# Nanobody design against dihydroneopterin aldolase

The target was bacterial dihydroneopterin aldolase: MKIFFEGLELETIIGLWDWERKEKRIILCDCIVEFDYQKSDAIEDTINYADLATSFRKIAQDQSYYLLERLLEDLKTFMHENIPQLLAYQIKLTKIDVLEHAKCCGVEDTWSKSNKHSI

Starting nanobody (numbered sequentially, like the target): QVQLQESGGGLVQAGGSLRLSCAASGSIYPIIAMDWDRQAPGKQRELVATIFSNGFTYYADSVKGRFTISRDNAKNTVYLQMNSLKPEDTAVYYCNAETEDDYGRYTDYWGQGTQVTVSS

The predicted pose of the binder on its target:
């Protein structure tokens, strides 16, 4: 089964520049998570996009980061630690208005259980 | 309107254990997460652990593997089991509860804090 959300607003302090450290900014998060529904009906039956989104927002709000990659790593680690039937995810973090000639920039990672263990 | 009652702090020797408790009452809106934060003298308050309403947990790197956050839904109470305590864990520990209203607005409520002192 897959759950997803797009354009989730994460409010956090992010960046290396002094002006970036002074106030929180909005980072956009797109996330797709796949987990083994056939293998267990008791993946607590409650893993839903709202719970995951709430958790991501609180983690970002409660922390500060220099690097966008570090926020991404925290969110990835959170999923691995809290979703025992995790099969795969795709997660992207987007900064808006960072580059003068680009709409946005960011980091993206994917993971799947078969990529890490079956090959 | 949420009232938080913390307990379980005290003096303990290094390597020892304590269990903190935080009981929440008076909430009109769902509590979406409860935290333990700590503040040592002359330092900024820092997050220690979070438990979300669905049972997800988050830990600061400095306590991972030593501290465990848990919840008793019947008592509306959150616990922090602190093992292998170190002098650097000495701080006032604060309970926090976060609620979400019908408009998606978040509100934080704080306890008054409980002192944890770890002696060498």
């Amino acid at each position: 089964m897959k759950i997803f959300f797009e354009g989730l607003e994460l409010e956090t302090i992010i960046g290396l520049w002094d002006w970036e450290r002074k106030e929180k900014r909005i980072i956009l998060c797109d996330c797709i998570v796949e987990f083994d529904y056939q293998k267990s009906d008791a993946i607590e039956d409650t893993i839903n996009y709202a719970d995951l989104a709430t958790s991501f927002r609180k983690i970002a709000q409660d922390q500060s980061y220099y690097l966008l990659e570090r926020l991404l790593e925290d969110l990835k680690t959170f999923m691995h630690e809290n979703i025992p039937q995790l099969l795969a995810y795709q997660i992207k973090l987007t900064k808006i208005d960072v580059l003068e000639h680009a709409k946005c920039c960011g980091v993206e990672d994917t993971w799947s259980k078969s990529n890490k263990h079956s090959i | 309107q949420v009232q938080l009652q913390e307990s379980g702090g005290g003096l303990v020797q290094a390597g020892g254990s304590l269990r903190l408790s935080c009981a929440a009452s008076g909430s009109i809106y769902p509590i979406i997460a409860m935290d333990w934060d700590r503040q040592a003298p002359g330092k900024q308050r820092e997050l220690v652990a979070t438990i979300f309403s669905n049972g997800f947990t988050y830990y600061a790197d400095s306590v991972k593997g030593r501290f465990t956050i848990s919840r008793d839904n019947a008592k509306n109470t959150v616990y922090l089991q602190m093992n292998s305590l170190k002098p650097e864990d000495t701080a006032v520990y604060y309970c926090n509860a976060e609620t979400e209203d019908d408009y998606g607005r978040y509100t934080d409520y704080w306890g008054q804090g409980t002192q944890v002192t770890v002696s060498s």

All structures and binding effects described here were computational predictions, not experimental measurements.

## 1. Positions 33 and 106

Introduced together into the binder, A to G at position 33 and Y to L at position 106 gave a severely compromised predicted affinity. Binder A33 had rested against target K58, while binder Y106 had packed and hydrogen-bonded with target R57. Glycine has no side chain and leucine no hydroxyl, but the variant could not be placed reliably, and neither swap could be blamed individually.

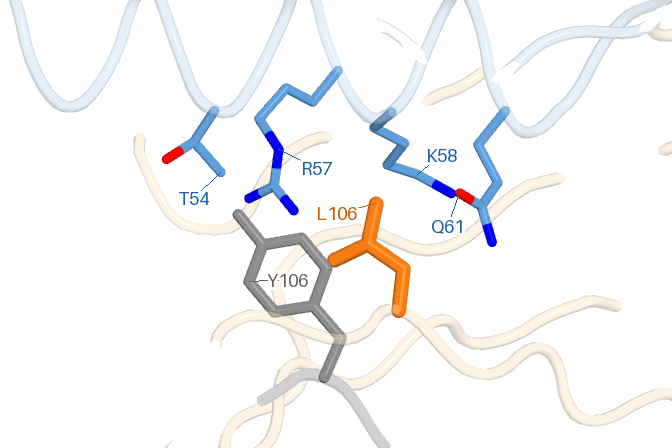
Y to L at binder position 106 beside target R57 and K58, with the old side chain gray, the new one orange and target residues blue. Each close-up shows one of several predicted models, with close polar atoms joined by dashes; the text counts only contacts that most of the models share.

## 2. Positions 56 and 106

With F to I at position 56 and Y to S at position 106, predicted binding deteriorated sharply relative to the parent sequence, the best design so far. Binder F56 had lain against a largely hydrophobic patch of target I47, L52, F78 and N82. Both swaps removed aromatic rings from the interface, and no dependable binding mode emerged to show which mattered more.

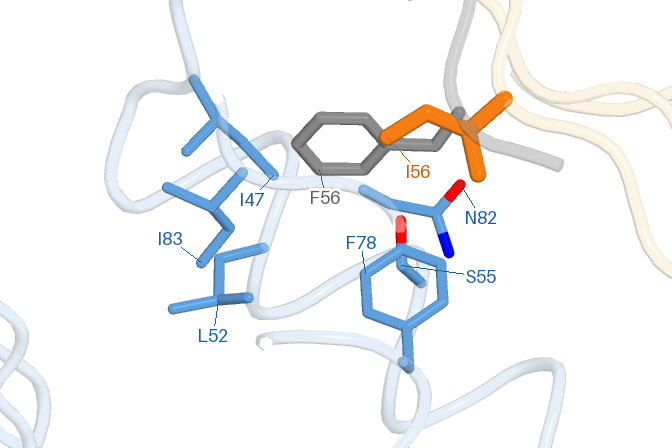
F to I at binder position 56, with target I47, L52, F78 and N82.

## 3. Position 58

The variant with Y to W at position 58 showed greatly reduced predicted binding. Binder Y58 had packed against target I59 and F78 and hydrogen-bonded to target D74. The larger indole may not have fitted there, although the modelled complex was too uncertain to confirm this.

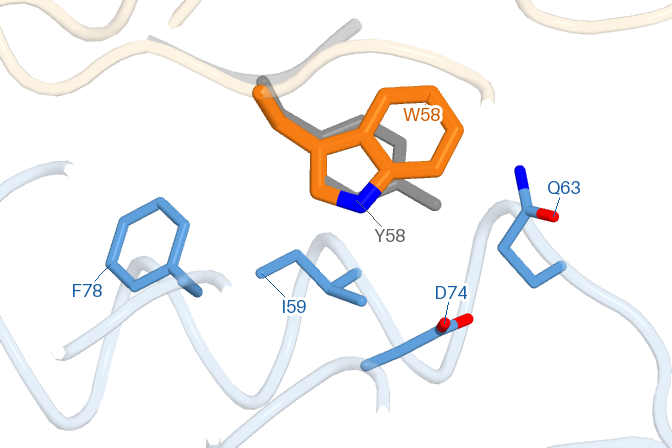
Y to W at binder position 58, with target I59, Q63, D74 and F78.

## 4. Positions 52 and 54

In comparison to the parent sequence, the binder carrying F to L at position 52 and N to R at position 54 showed a large loss of predicted affinity. Binder F52 had sat against target S55, K58 and F78, and binder N54 had hydrogen-bonded to target D51. Arginine could in principle pair with that aspartate, but the double mutant found no convincing position on the target.

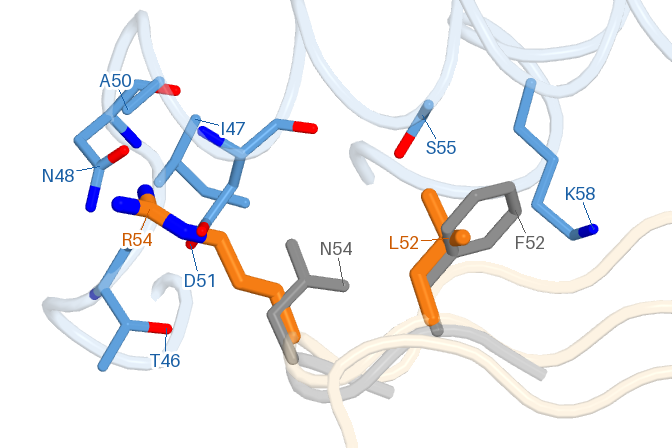
F to L at binder position 52 and N to R at position 54, overlaid on the parent's pose near target D51, S55 and K58.

## 5. Position 35

The mutant with D to E at position 35 was expected to bind about as well as the parent sequence, which was retained. Either acid formed a salt bridge with target K58 while lying close to the like charge of target D62. Binder E98 picked up packing against that lysine, but the longer side chain left the balance of charges much the same.

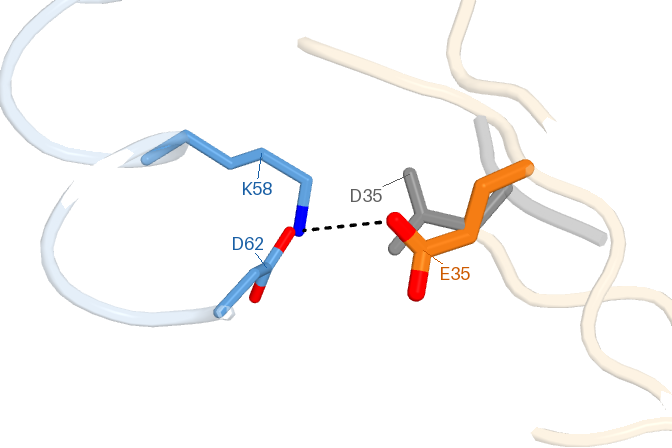
D to E at binder position 35, with target K58 and D62.

## 6. Positions 50 and 106

Together, T to Y at position 50 and Y to D at position 106 gave a far weaker predicted affinity. Binder T50 had packed against target K58, where tyrosine may have been too bulky, and the other swap removed the ring lying against target R57. With no trustworthy model of the complex, the two effects could not be separated.

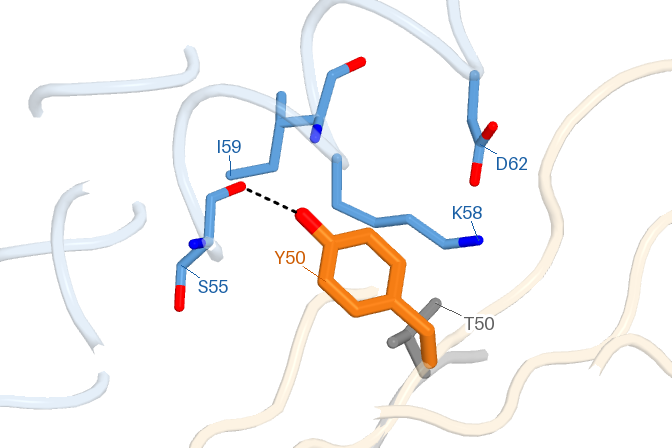
T to Y at binder position 50, with target S55, K58, I59 and D62.

## 7. Positions 56 and 58

With F to W at position 56 and Y to F at position 58, predicted binding improved greatly, and this variant became the parent sequence. Binder W56 kept the contacts with target I47, L52, F78 and N82, reached target D51 and I83, and hydrogen-bonded to the backbone of target N82. Tryptophan offers both a broader face and an NH donor, which appeared to suit this patch.

Binder F58 gave up the hydrogen bond to target D74 but packed against target I59, Q63, D74 and F78. The hydroxyl was therefore dispensable in this combination, though neither swap was tried alone.

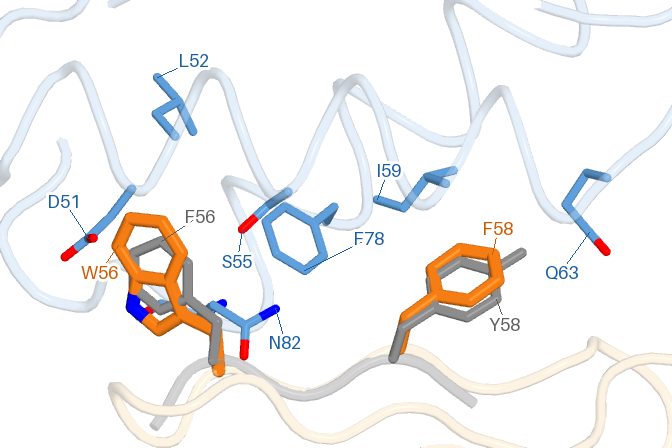
F to W at binder position 56 and Y to F at position 58, with target L52, I59, F78 and N82.

## 8. Position 52

The variant with F to K at position 52 showed reduced predicted binding. The nanobody adopted a different pose, in which its K52 hydrogen-bonded to the backbone of target H80 and no longer packed against target S55, K58 and F78. A positive charge was plausibly a poor substitute for a ring beside the target's own lysine.

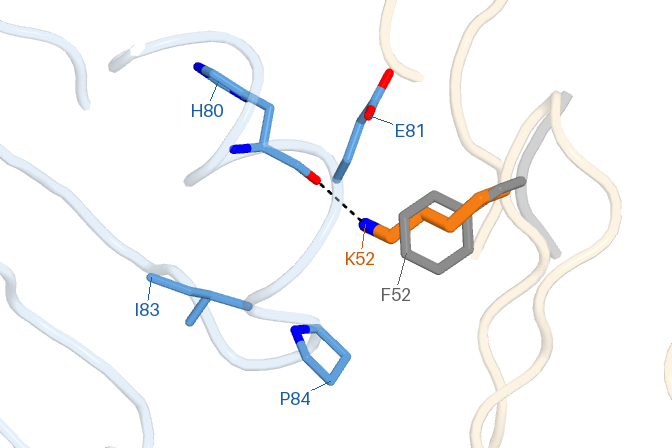
F to K at binder position 52, with the parent overlaid on the variant's pose near target H80, E81 and P84.

## 9. Positions 52 and 56

Compared with the parent sequence, the binder carrying F to L at position 52 and W to R at position 56 lost predicted affinity. The pose shifted here too. Binder L52 lay against target E81, N82 and P84, while binder R56 hydrogen-bonded to the side chain and backbone of target N82. These contacts apparently did not make up for the packing of the two rings.

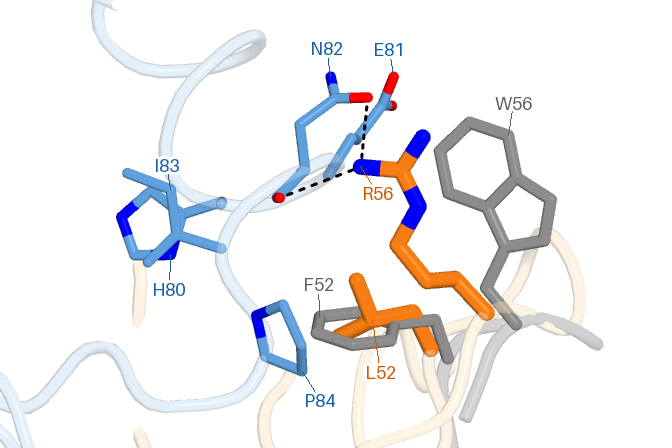
F to L at binder position 52 and W to R at position 56, with the parent overlaid on the variant's pose near target E81, N82 and P84.

## 10. Position 108

The mutant with D to S at position 108 was predicted to bind much as the parent sequence did, and was not adopted. Binder D108 had only grazed target K58 and Q61, and serine made no lasting contact with the target. The aspartate seemed to contribute little overall.

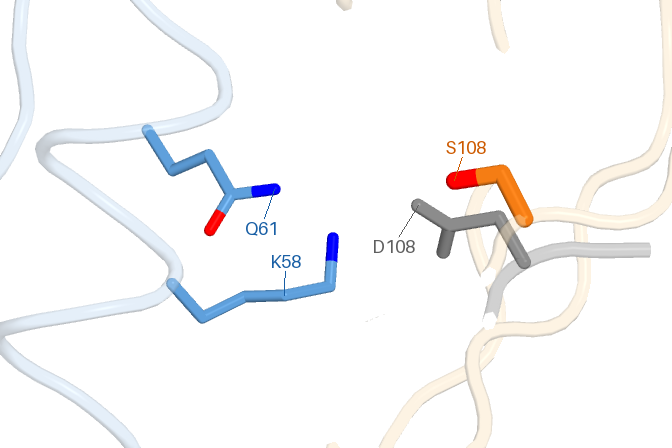
D to S at binder position 108, with target K58 and Q61.

## 11. Position 56

Introduced into the binder, W to Y at position 56 gave a heavily compromised predicted affinity. In a changed pose, binder Y56 left the hydrophobic patch, hydrogen-bonding to target D36 and Q38 and packing against target D36 and Q85. An aromatic ring alone was evidently not enough: tyrosine is smaller than tryptophan and, unlike the original phenylalanine, has a polar tip that may have suited the patch poorly.

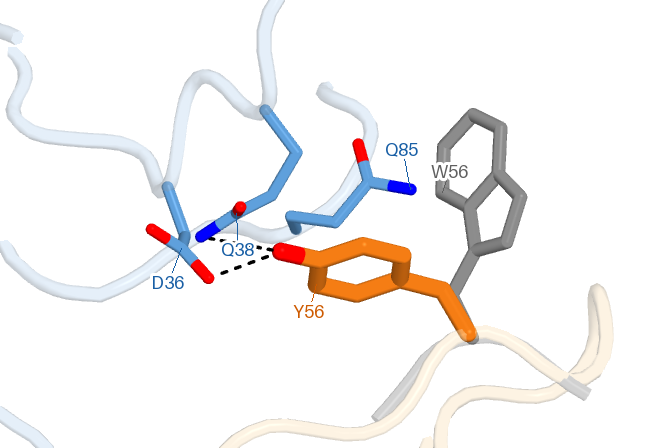
W to Y at binder position 56, with the parent overlaid on the variant's pose near target D36, Q38 and Q85.

## 12. Position 108

With D to N at position 108, predicted binding improved, and the swap was carried into the parent sequence. Binder N108 still only brushed target K58 and Q61, but binder E98 gained a salt bridge with target R57. The benefit may thus have been indirect, through the arrangement of CDR3. Loss of charge alone did not explain it, since serine had brought no gain.

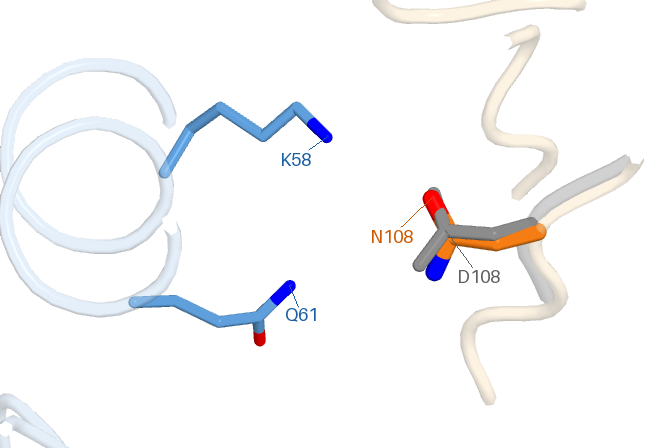
D to N at binder position 108, with target K58 and Q61.

## 13. Position 52

The variant with F to L at position 52, this time alone, showed much weaker predicted binding. Binder L52 packed against target D51, T54 and S55, losing the contacts that phenylalanine had made with target K58 and F78. This suggested that the site needed the reach and flat face of the ring as well as its hydrophobicity.

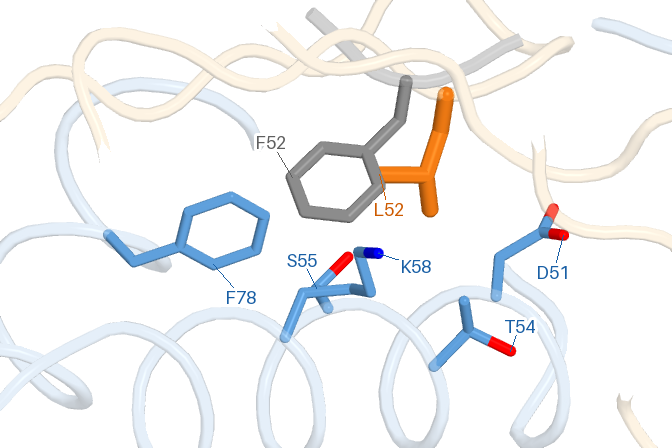
F to L at binder position 52, with target D51, T54, S55, K58 and F78.

## 14. Position 52

In comparison to the parent sequence, the binder carrying F to G at position 52 showed a steep loss of predicted affinity. Glycine left nothing to pack against target S55, K58 and F78, and no credible complex was obtained. As with lysine and leucine, the missing ring was the likely cause.

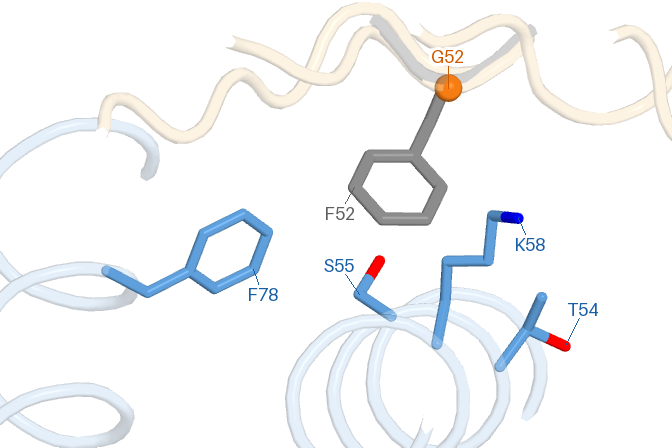
F to G at binder position 52, overlaid on the parent's pose near target S55, K58 and F78.

## 15. Position 35

The mutant with D to E at position 35, now on the updated parent sequence, was expected to bind about equally well and was not kept. Binder E35 lost the salt bridge with target K58 and remained near the negative charge of target D62. Binder N108 gained a hydrogen bond to that lysine, perhaps offsetting the loss.

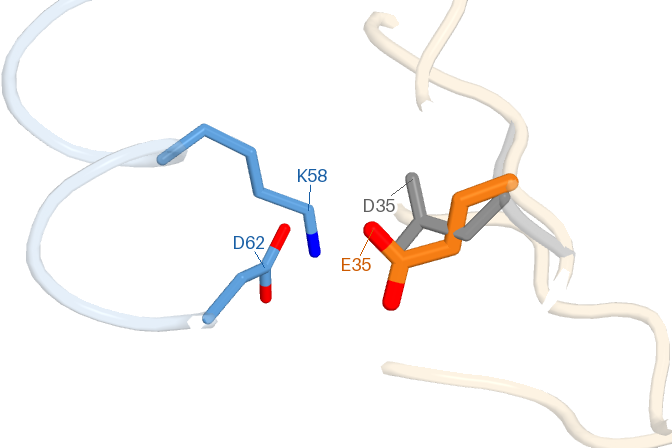
D to E at binder position 35, with target K58 and D62.

## 16. Position 58

Introduced into the binder, F to S at position 58 lowered the predicted affinity. Serine still touched target F78 but no longer reached target I59, Q63 or D74, and binder E98 lost its salt bridge with target R57. Binder Y106 hydrogen-bonded to that arginine, and binder D61 escaped the like charge of target D74, but these changes apparently fell short of compensating. Together with round 3, this pointed to a site sized for a single ring.

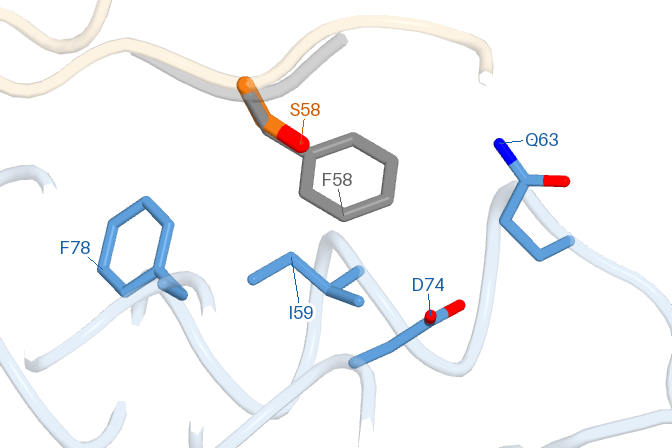
F to S at binder position 58, with target I59, Q63, D74 and F78.

## 17. Positions 54 and 98

With N to R at position 54 and E to N at position 98, predicted binding deteriorated relative to the parent sequence. Binder R54 formed a salt bridge with target D51 and a hydrogen bond to the backbone of target T46, and binder Y106 hydrogen-bonded to target R57. Binder N98, however, lost the salt bridges with target R57 and K58 and only skimmed the lysine. That loss may have outweighed the gains, but neither swap was isolated.

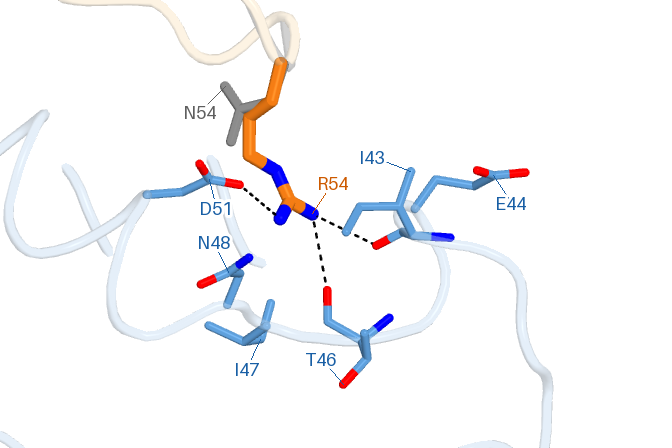
N to R at binder position 54, with target T46, I47 and D51.

## What the predictions favored

The best design combined F to W at position 56, Y to F at position 58 and D to N at position 108. It had a confidently modelled interface and was predicted to bind far better than the starting nanobody.

Final sequence: QVQLQESGGGLVQAGGSLRLSCAASGSIYPIIAMDWDRQAPGKQRELVATIFSNGWTFYADSVKGRFTISRDNAKNTVYLQMNSLKPEDTAVYYCNAETEDDYGRYTNYWGQGTQVTVSS

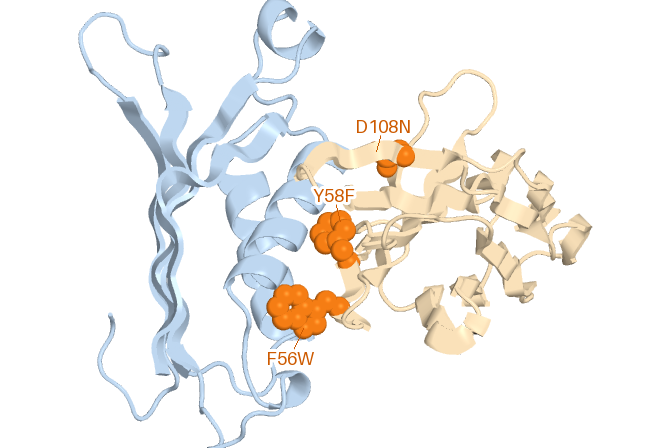
The whole final complex, with the target pale blue, the binder pale orange and side chains differing from the start as orange spheres.

The predictions favored an aromatic cluster in CDR2 around target F78. Binder F52 reached target S55 and K58, binder W56 covered target I47, L52 and I83 while hydrogen-bonding to the backbone of target N82, and binder F58 lay against target I59 and Q63.

Around this core, the models placed binder acids opposite target bases: D35 or E35 near K58, E98 against R57 and K58, and D61 against R70. Binder K64 paired with target E81, and binder N54 hydrogen-bonded to target D51. At the edge, binder position 108 did best with asparagine. Binder Y106 packed against target R57, and every variant lacking it fared much worse, though each carried a second swap.

The predictions argued against lysine, leucine or glycine at binder position 52, tyrosine at 56, and tryptophan or serine at 58. They also disfavored giving up ring packing or the salt bridges of binder E98 for new polar contacts elsewhere.